# Designing a minibinder against a Microbacterium RICIN domain-containing protein

The target is a RICIN domain-containing protein from an unclassified Microbacterium, and the sequence shown may be a single domain of it. The site spans several strands and nearby loops, which an 81-residue minibinder meets with a strand, a helix and loops of its own. Every structure and binding outcome here comes from computational prediction, not measurement.

Target sequence: GYSQLAASHSGKCLTLRDGKTADGTSYSQWNCGVTSGASYLQFELRPAGTVTIVAEESGKAVGVSGTAAPARQQTITGAASHKWTIVPKPNGKFQLKNVATGACLAVSGSRAAVSTQYCQ

Starting binder: MRRLEFLFRPRDPNLPKPVGFQGLATGAYVVIYREGGRQKAKAVWRYRGRERVLDFDSAAEALAFMAENSDRVREEVRRSQ

Co-folded model of the target and the binder:
């Protein structure tokens, strides 16, 4: 089932920009009070201990094209750049580490576009 | 830059629901629920005609378990169908 992924530091949710469904649509941090599918995501199990992160709004995967590149939705192809490892953290938190780049989802501000940065 | 540390926020936090998981076949899922004001989770799948259930202190731990064991879980579910 689909759920929101809320950033623990800001309380905002990983959300498709304007609820758009096209490939290349970026993700940002947005108010979780939205009931639309733009902020609802589910994990799909993939081989070798990885997942795809699929948006309710589009049926498309979260992906990146490089370490500092923005997170964008893409048609599911099985590419490593669309696959993530779930990294548990204390108190029910987790990071998402990209299989292709080894970097984790990140932001530079509370409403900034979501990208990736080396995990710590 | 801040690495995002996420918490699951289910659509209805007061009811047990499968959250953040879609098995490659039906019959494997994670359920998030509240117990004593705390988030808890179960990983659930079928094996040898029985429902396997493992308890976790969080959805993230349950989902990480399912991802790390996905080949085993997928095969067990397939063999139970």

Each step makes one mutation in the parent sequence, the best binder design up to that point.

## The loops and the helix face

Q: What does R11V, in the loop after the binder's first strand, do?

A: Predicted affinity falls sharply. The arginine lies against target Y40 and forms a salt bridge with target E56. With valine, the binder cannot be placed reliably, which suggests that these interactions help position it.

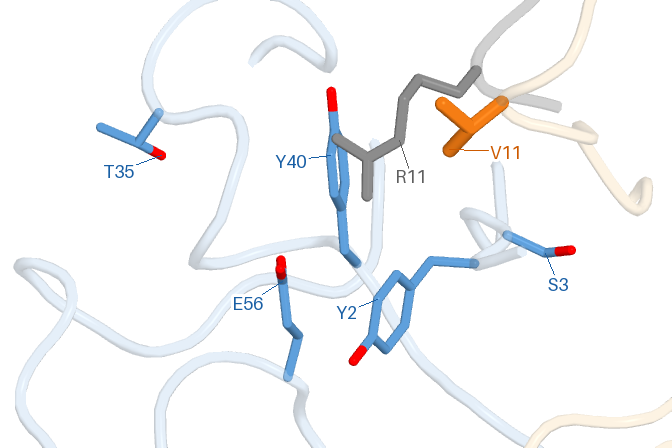
R11V near target Y40 and E56, with the old side chain gray, the new one orange and target residues blue. The close-ups each come from a single predicted structure, whose polar contacts are dashed; only those that persist from model to model count as bonds in the text.

Q: How does the helix mutation A64D fare?

A: It is predicted to be deleterious. Alanine sits against target I86 and P88, whereas aspartate finds no lasting partner and the binder shifts. A charge probably suits this nonpolar patch poorly.

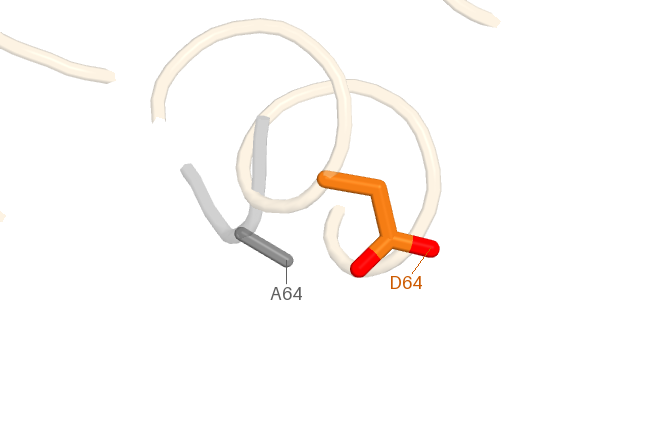
A64D, with the old binder laid onto the new pose.

Q: What about its neighbour, L63K?

A: Predicted binding is reduced. Leucine's contact with target F43 disappears, lysine makes no stable replacement, and the binder again moves. The aromatic ring seems to favor a hydrophobic partner.

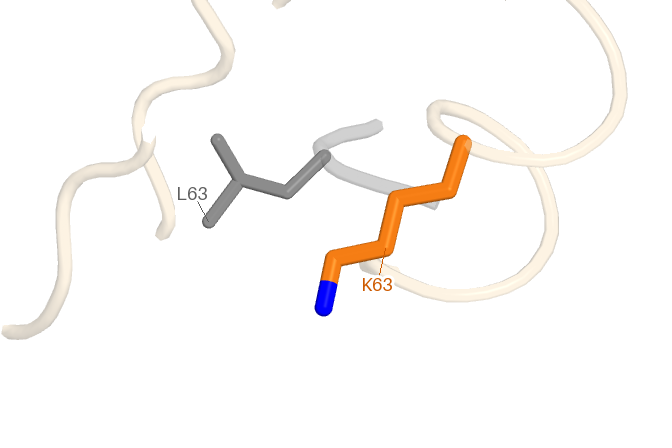
L63K, with the old binder superimposed on the new pose.

Q: Back in the loop, what follows from R11E?

A: The mutant is a poorer predicted binder. Glutamate hydrogen-bonds to the backbone of target Y2 but gives up target Y40 and E56. It does less harm than valine, so losing arginine's interactions is a likelier common cause than charge repulsion.

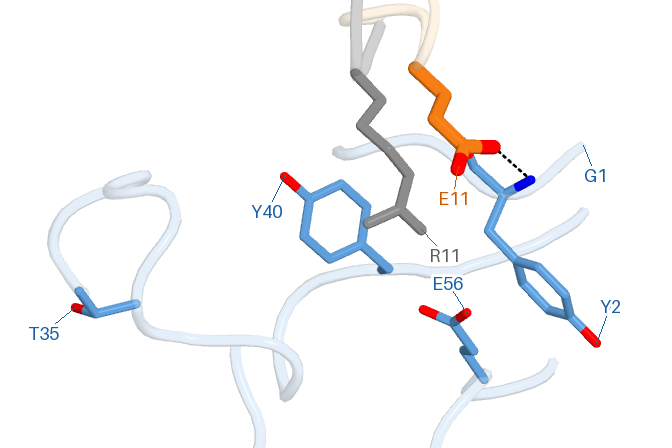
R11E near target Y2, Y40 and E56.

Q: How does the loop mutation Q22R affect the interface?

A: The modelled interface deteriorates. Glutamine hydrogen-bonds to target Q42 while its backbone pairs with target F43 and L45. Arginine keeps none of this, perhaps because its longer, charged side chain fits poorly along that strand.

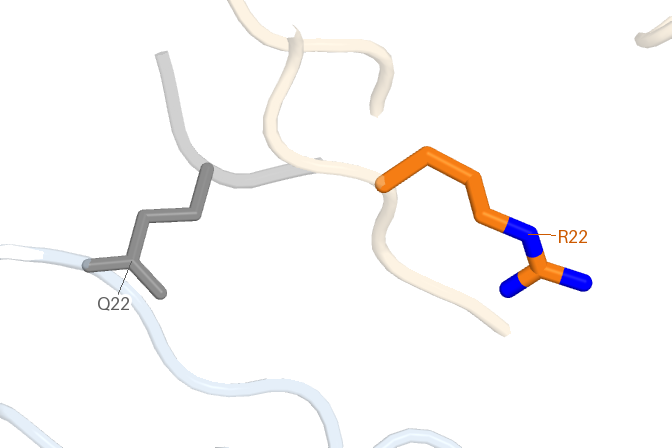
Q22R, with the old binder overlaid on the new pose.

## The strand and its surroundings

Q: What happens with L7T in the binder's strand?

A: Predicted binding is improved, and L7T joins the parent sequence. Threonine keeps the backbone bond to target A6 and the contact with target K93, while losing target G92. Binder S70 and D71 gain hydrogen bonds to the backbone of target G49 and A48, respectively. Threonine's preference for strands may help, though it does not directly explain those distant gains.

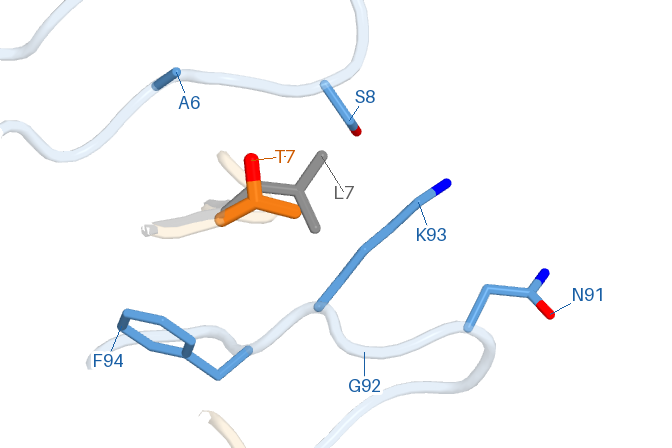
L7T near target A6, G92 and K93.

Q: What is the effect of M66A in the helix?

A: It is predicted to be strongly deleterious. Methionine only grazes target L45, and alanine has no persistent contact. Yet binder F6, A64 and S70 lose touch with target L14, I86 and L45, respectively, so M66 may support the binder's own shape.

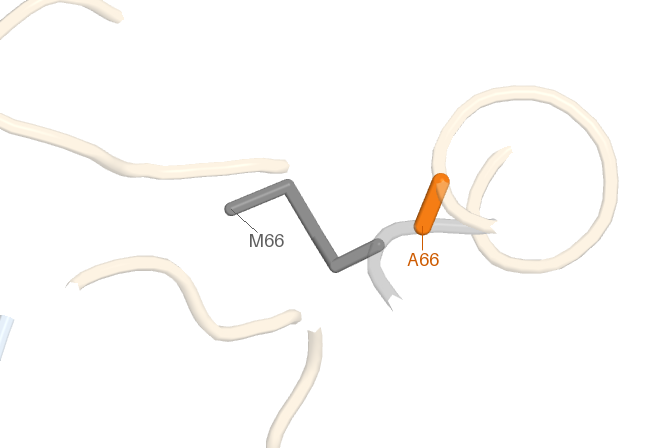
M66A, with the old binder laid onto the new pose.

Q: How does the strand mutation F8L turn out?

A: Predicted affinity rises, and F8L is carried forward. Leucine retains target S3 and F94 but loses the ring's contacts with target L5 and F43. Binder F21 gains a backbone bond to target G1, and binder A67 reaches target I86. The smaller side chain may let other parts settle closer.

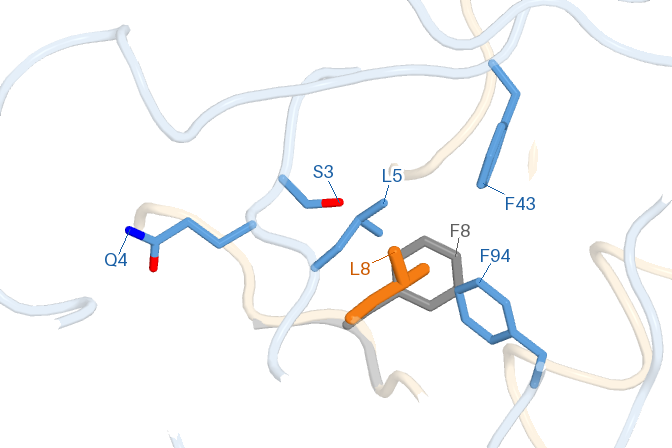
F8L among target S3, L5, F43 and F94.

Q: What does L24G do in its loop?

A: Predicted binding is essentially unchanged, and the parent sequence stays. Neither residue holds a consistent target contact at this step, so there appears to be little to lose.

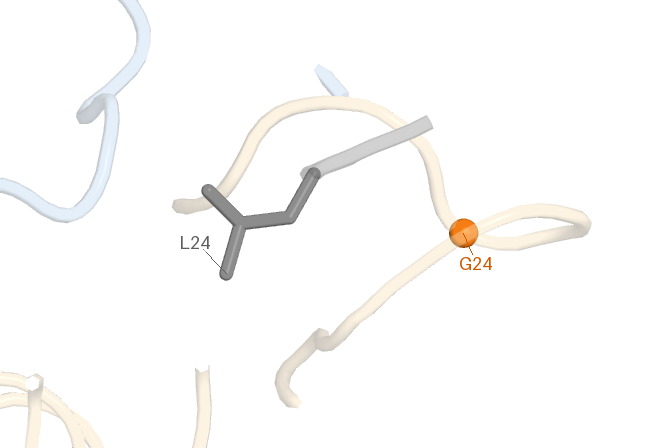
L24G, with the old binder superimposed on the new pose.

## The helix and the N-terminal segment

Q: How does A64M in the helix compare with the parent sequence?

A: It is a poorer predicted binder. Methionine touches target P88 just as alanine does, but binder G20 and F21 lose their backbone bonds to the target. Together with A64D, this suggests that the position suits a small nonpolar residue.

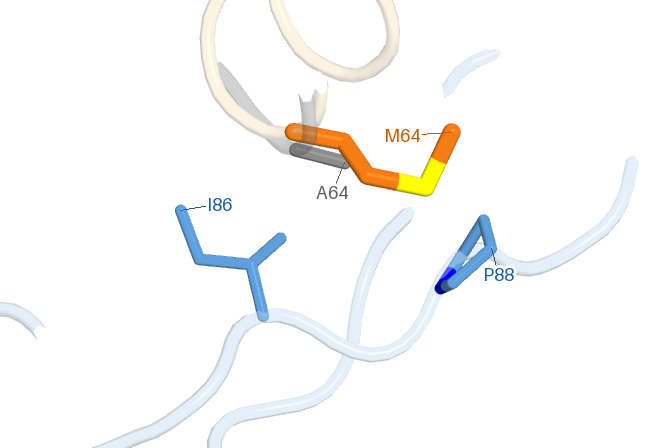
A64M beside target I86 and P88.

Q: What comes of L4N, near the binder's N terminus?

A: The modelled interface deteriorates greatly. Leucine nestles among target Q29, L105, A106, V107 and V114 and pairs its backbone with target L105. Asparagine instead hydrogen-bonds to target Q95 and the backbone of target Y118 and C119, and the binder shifts. These polar bonds apparently cannot replace the hydrophobic packing.

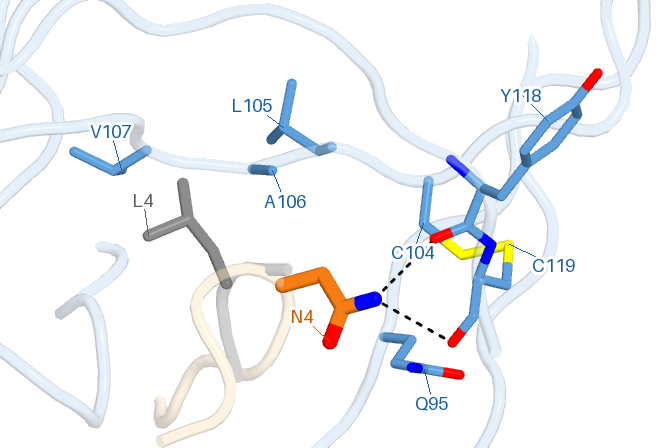
L4N near target Q95, L105, A106, V107, Y118 and C119.

Q: And A60F, in the helix?

A: Predicted binding is much reduced. Alanine fits against target G92, K93 and F94, while phenylalanine meets target P88 and F94. Binder R9, G20 and F21 lose hydrogen bonds, as though the ring wedges a close-fitting surface apart.

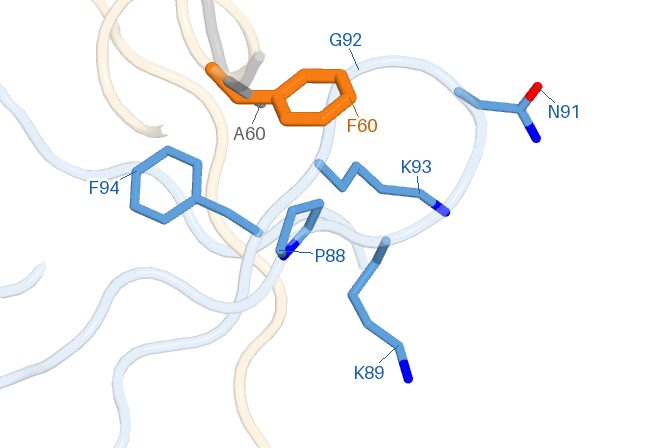
A60F near target P88, G92, K93 and F94.

## The strand end, adjoining loops and helix end

Q: What does the strand mutation R9E bring?

A: Predicted affinity falls. Glutamate preserves the backbone pairing with target Q4, but loses arginine's other hydrogen bonds and packing with target Q4 and C32. Shorter reach, reversed charge or both may be responsible.

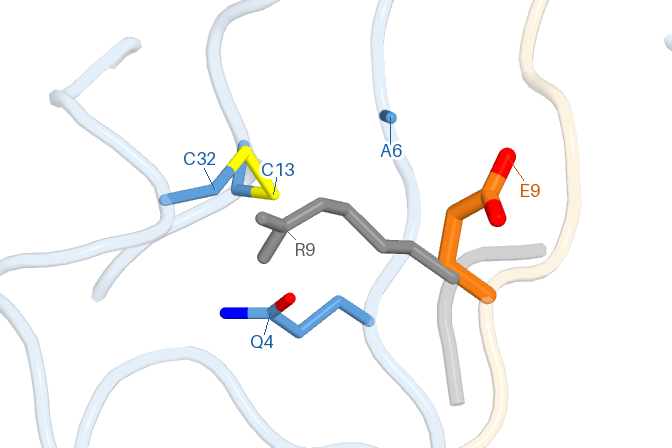
R9E near target Q4 and C32.

Q: How does the loop mutation L24M fare?

A: It is predicted to be neutral and is not kept. Like leucine and glycine, methionine makes no sustained target contact, which points to a tolerant position.

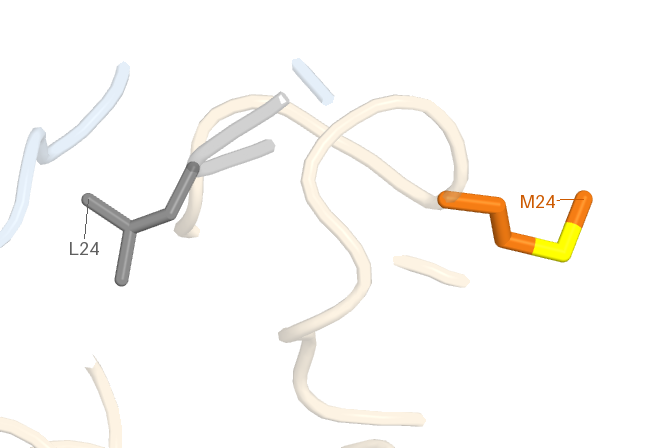
L24M, with the old binder overlaid on the new pose.

Q: What about G20R, in the same stretch of loop?

A: The modelled interface improves, and G20R enters the parent sequence. Glycine's backbone bonds to target G1 and F43 give way to glancing contact with target G1, Q42 and F43, and some contacts elsewhere disappear. These changes do not explain the gain.

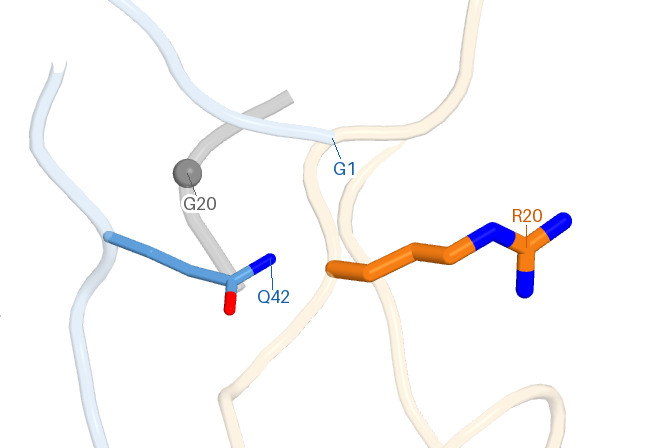
G20R near target G1 and Q42, with the old binder laid onto the new pose.

Q: What is the result of R74A, late in the helix?

A: Predicted binding is reduced. Arginine lies along target L45, R46 and P47 and hydrogen-bonds to the backbone of target L45. Alanine loses all of this, presumably because it is too short.

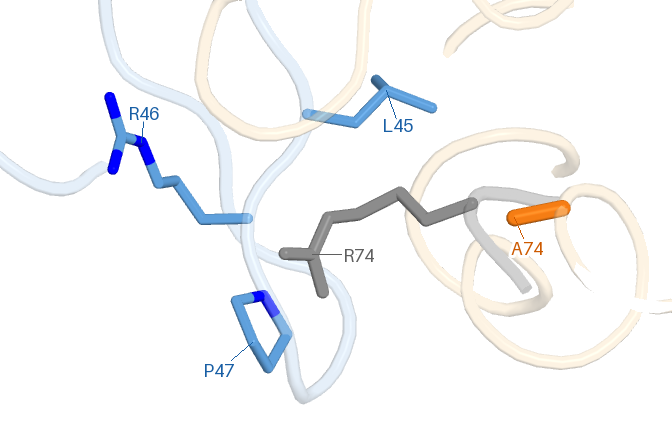
R74A beside target L45, R46 and P47.

Q: How does R9K in the strand compare?

A: Predicted affinity is about the same, so arginine stays. Lysine keeps the backbone bond and packing with target Q4, and touches target A6 in place of C32. Given the R9E result, a long, positive side chain seems to be what matters.

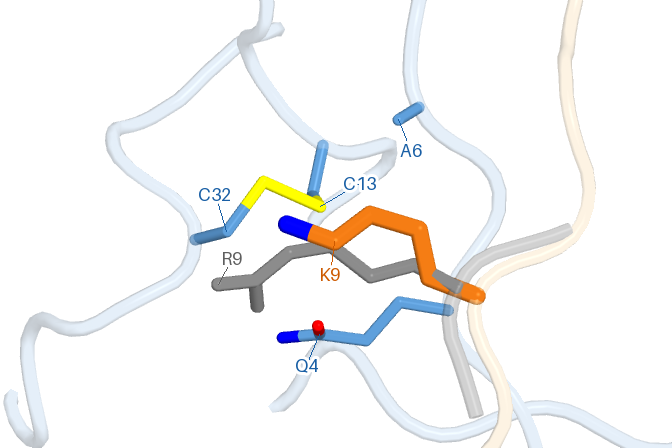
R9K near target Q4, A6 and C32.

Q: What does the loop mutation F21H do?

A: It is predicted to be deleterious. Phenylalanine rests on target F43 and L45, whereas histidine settles on no target residue, and binder Q22 loses its backbone bond to target F43. The more polar ring is probably a poor match for this hydrophobic patch.

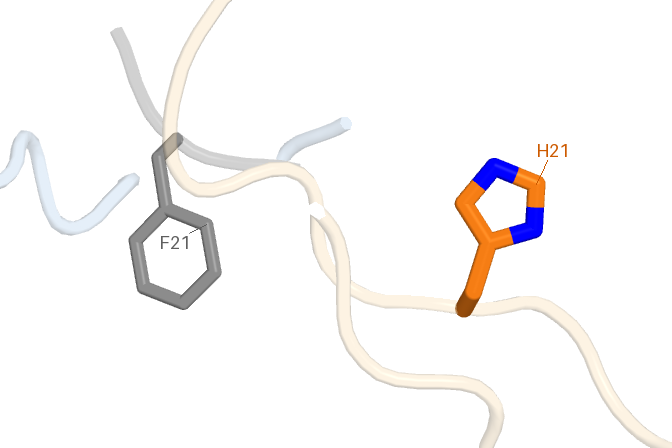
F21H, with the old binder superimposed on the new pose.

Q: And F21M at the same position?

A: The mutant is a poorer predicted binder. Methionine leaves target F43 and L45 and merely brushes target G1 and S3, while binder Q22 loses the same bond. Hydrophobicity alone seems insufficient without phenylalanine's shape.

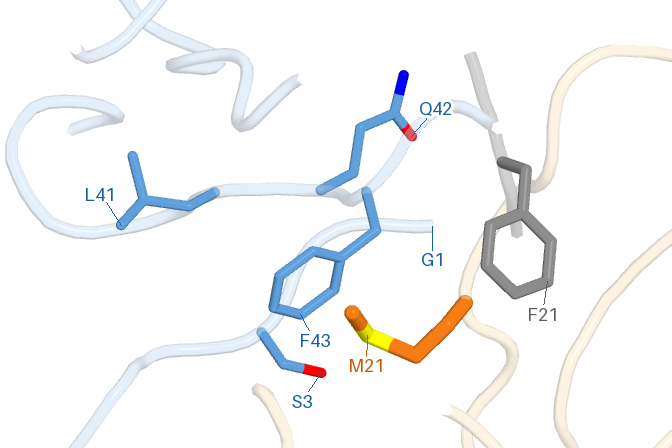
F21M near target G1, S3 and F43, with the old binder laid onto the new pose.

## The whole interface

The best design carries L7T, F8L and G20R. It is a far better predicted binder than the starting design, and its interface is modelled with confidence.

Final binder: MRRLEFTLRPRDPNLPKPVRFQGLATGAYVVIYREGGRQKAKAVWRYRGRERVLDFDSAAEALAFMAENSDRVREEVRRSQ

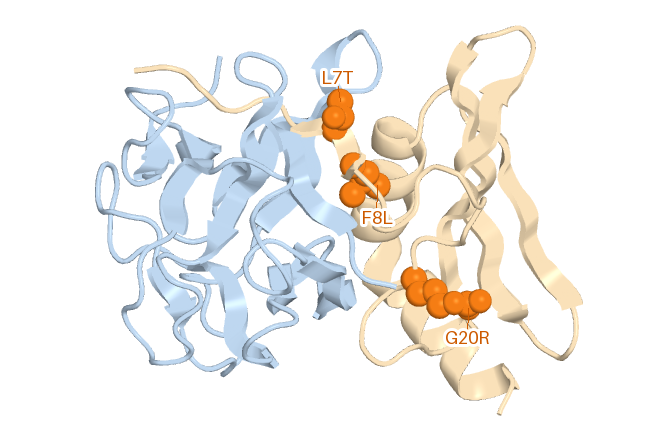
The final complex, with the target pale blue, the binder pale orange and side chains that differ from the start as orange spheres.

The predictions favor an extended binder segment whose backbone pairs with the target, with hydrophobic L4 against target L105 and V107. Binder F6 also packs extensively, though no step tests it. Along the binder's strand, threonine is preferred to leucine at 7, leucine to phenylalanine at 8, and arginine or lysine to glutamate at 9.

In the binder's loops, the models favor R11 for the salt bridge to target E56, a nonpolar ring at 21 for target F43 and L45, and glutamine at 22 beside target Q42. Arginine does better than glycine at 20 for unclear reasons, while 24 tolerates both replacements tried.

On the binder's helix, they favor small alanines at 60 and 64, hydrophobic L63 and M66, and the long reach of R74. The changes to avoid are bulk where the helix fits closely, polar or charged groups on hydrophobic patches, acidic residues at 9 and 11, and trimming a side chain such as M66 just because it makes little contact with the target.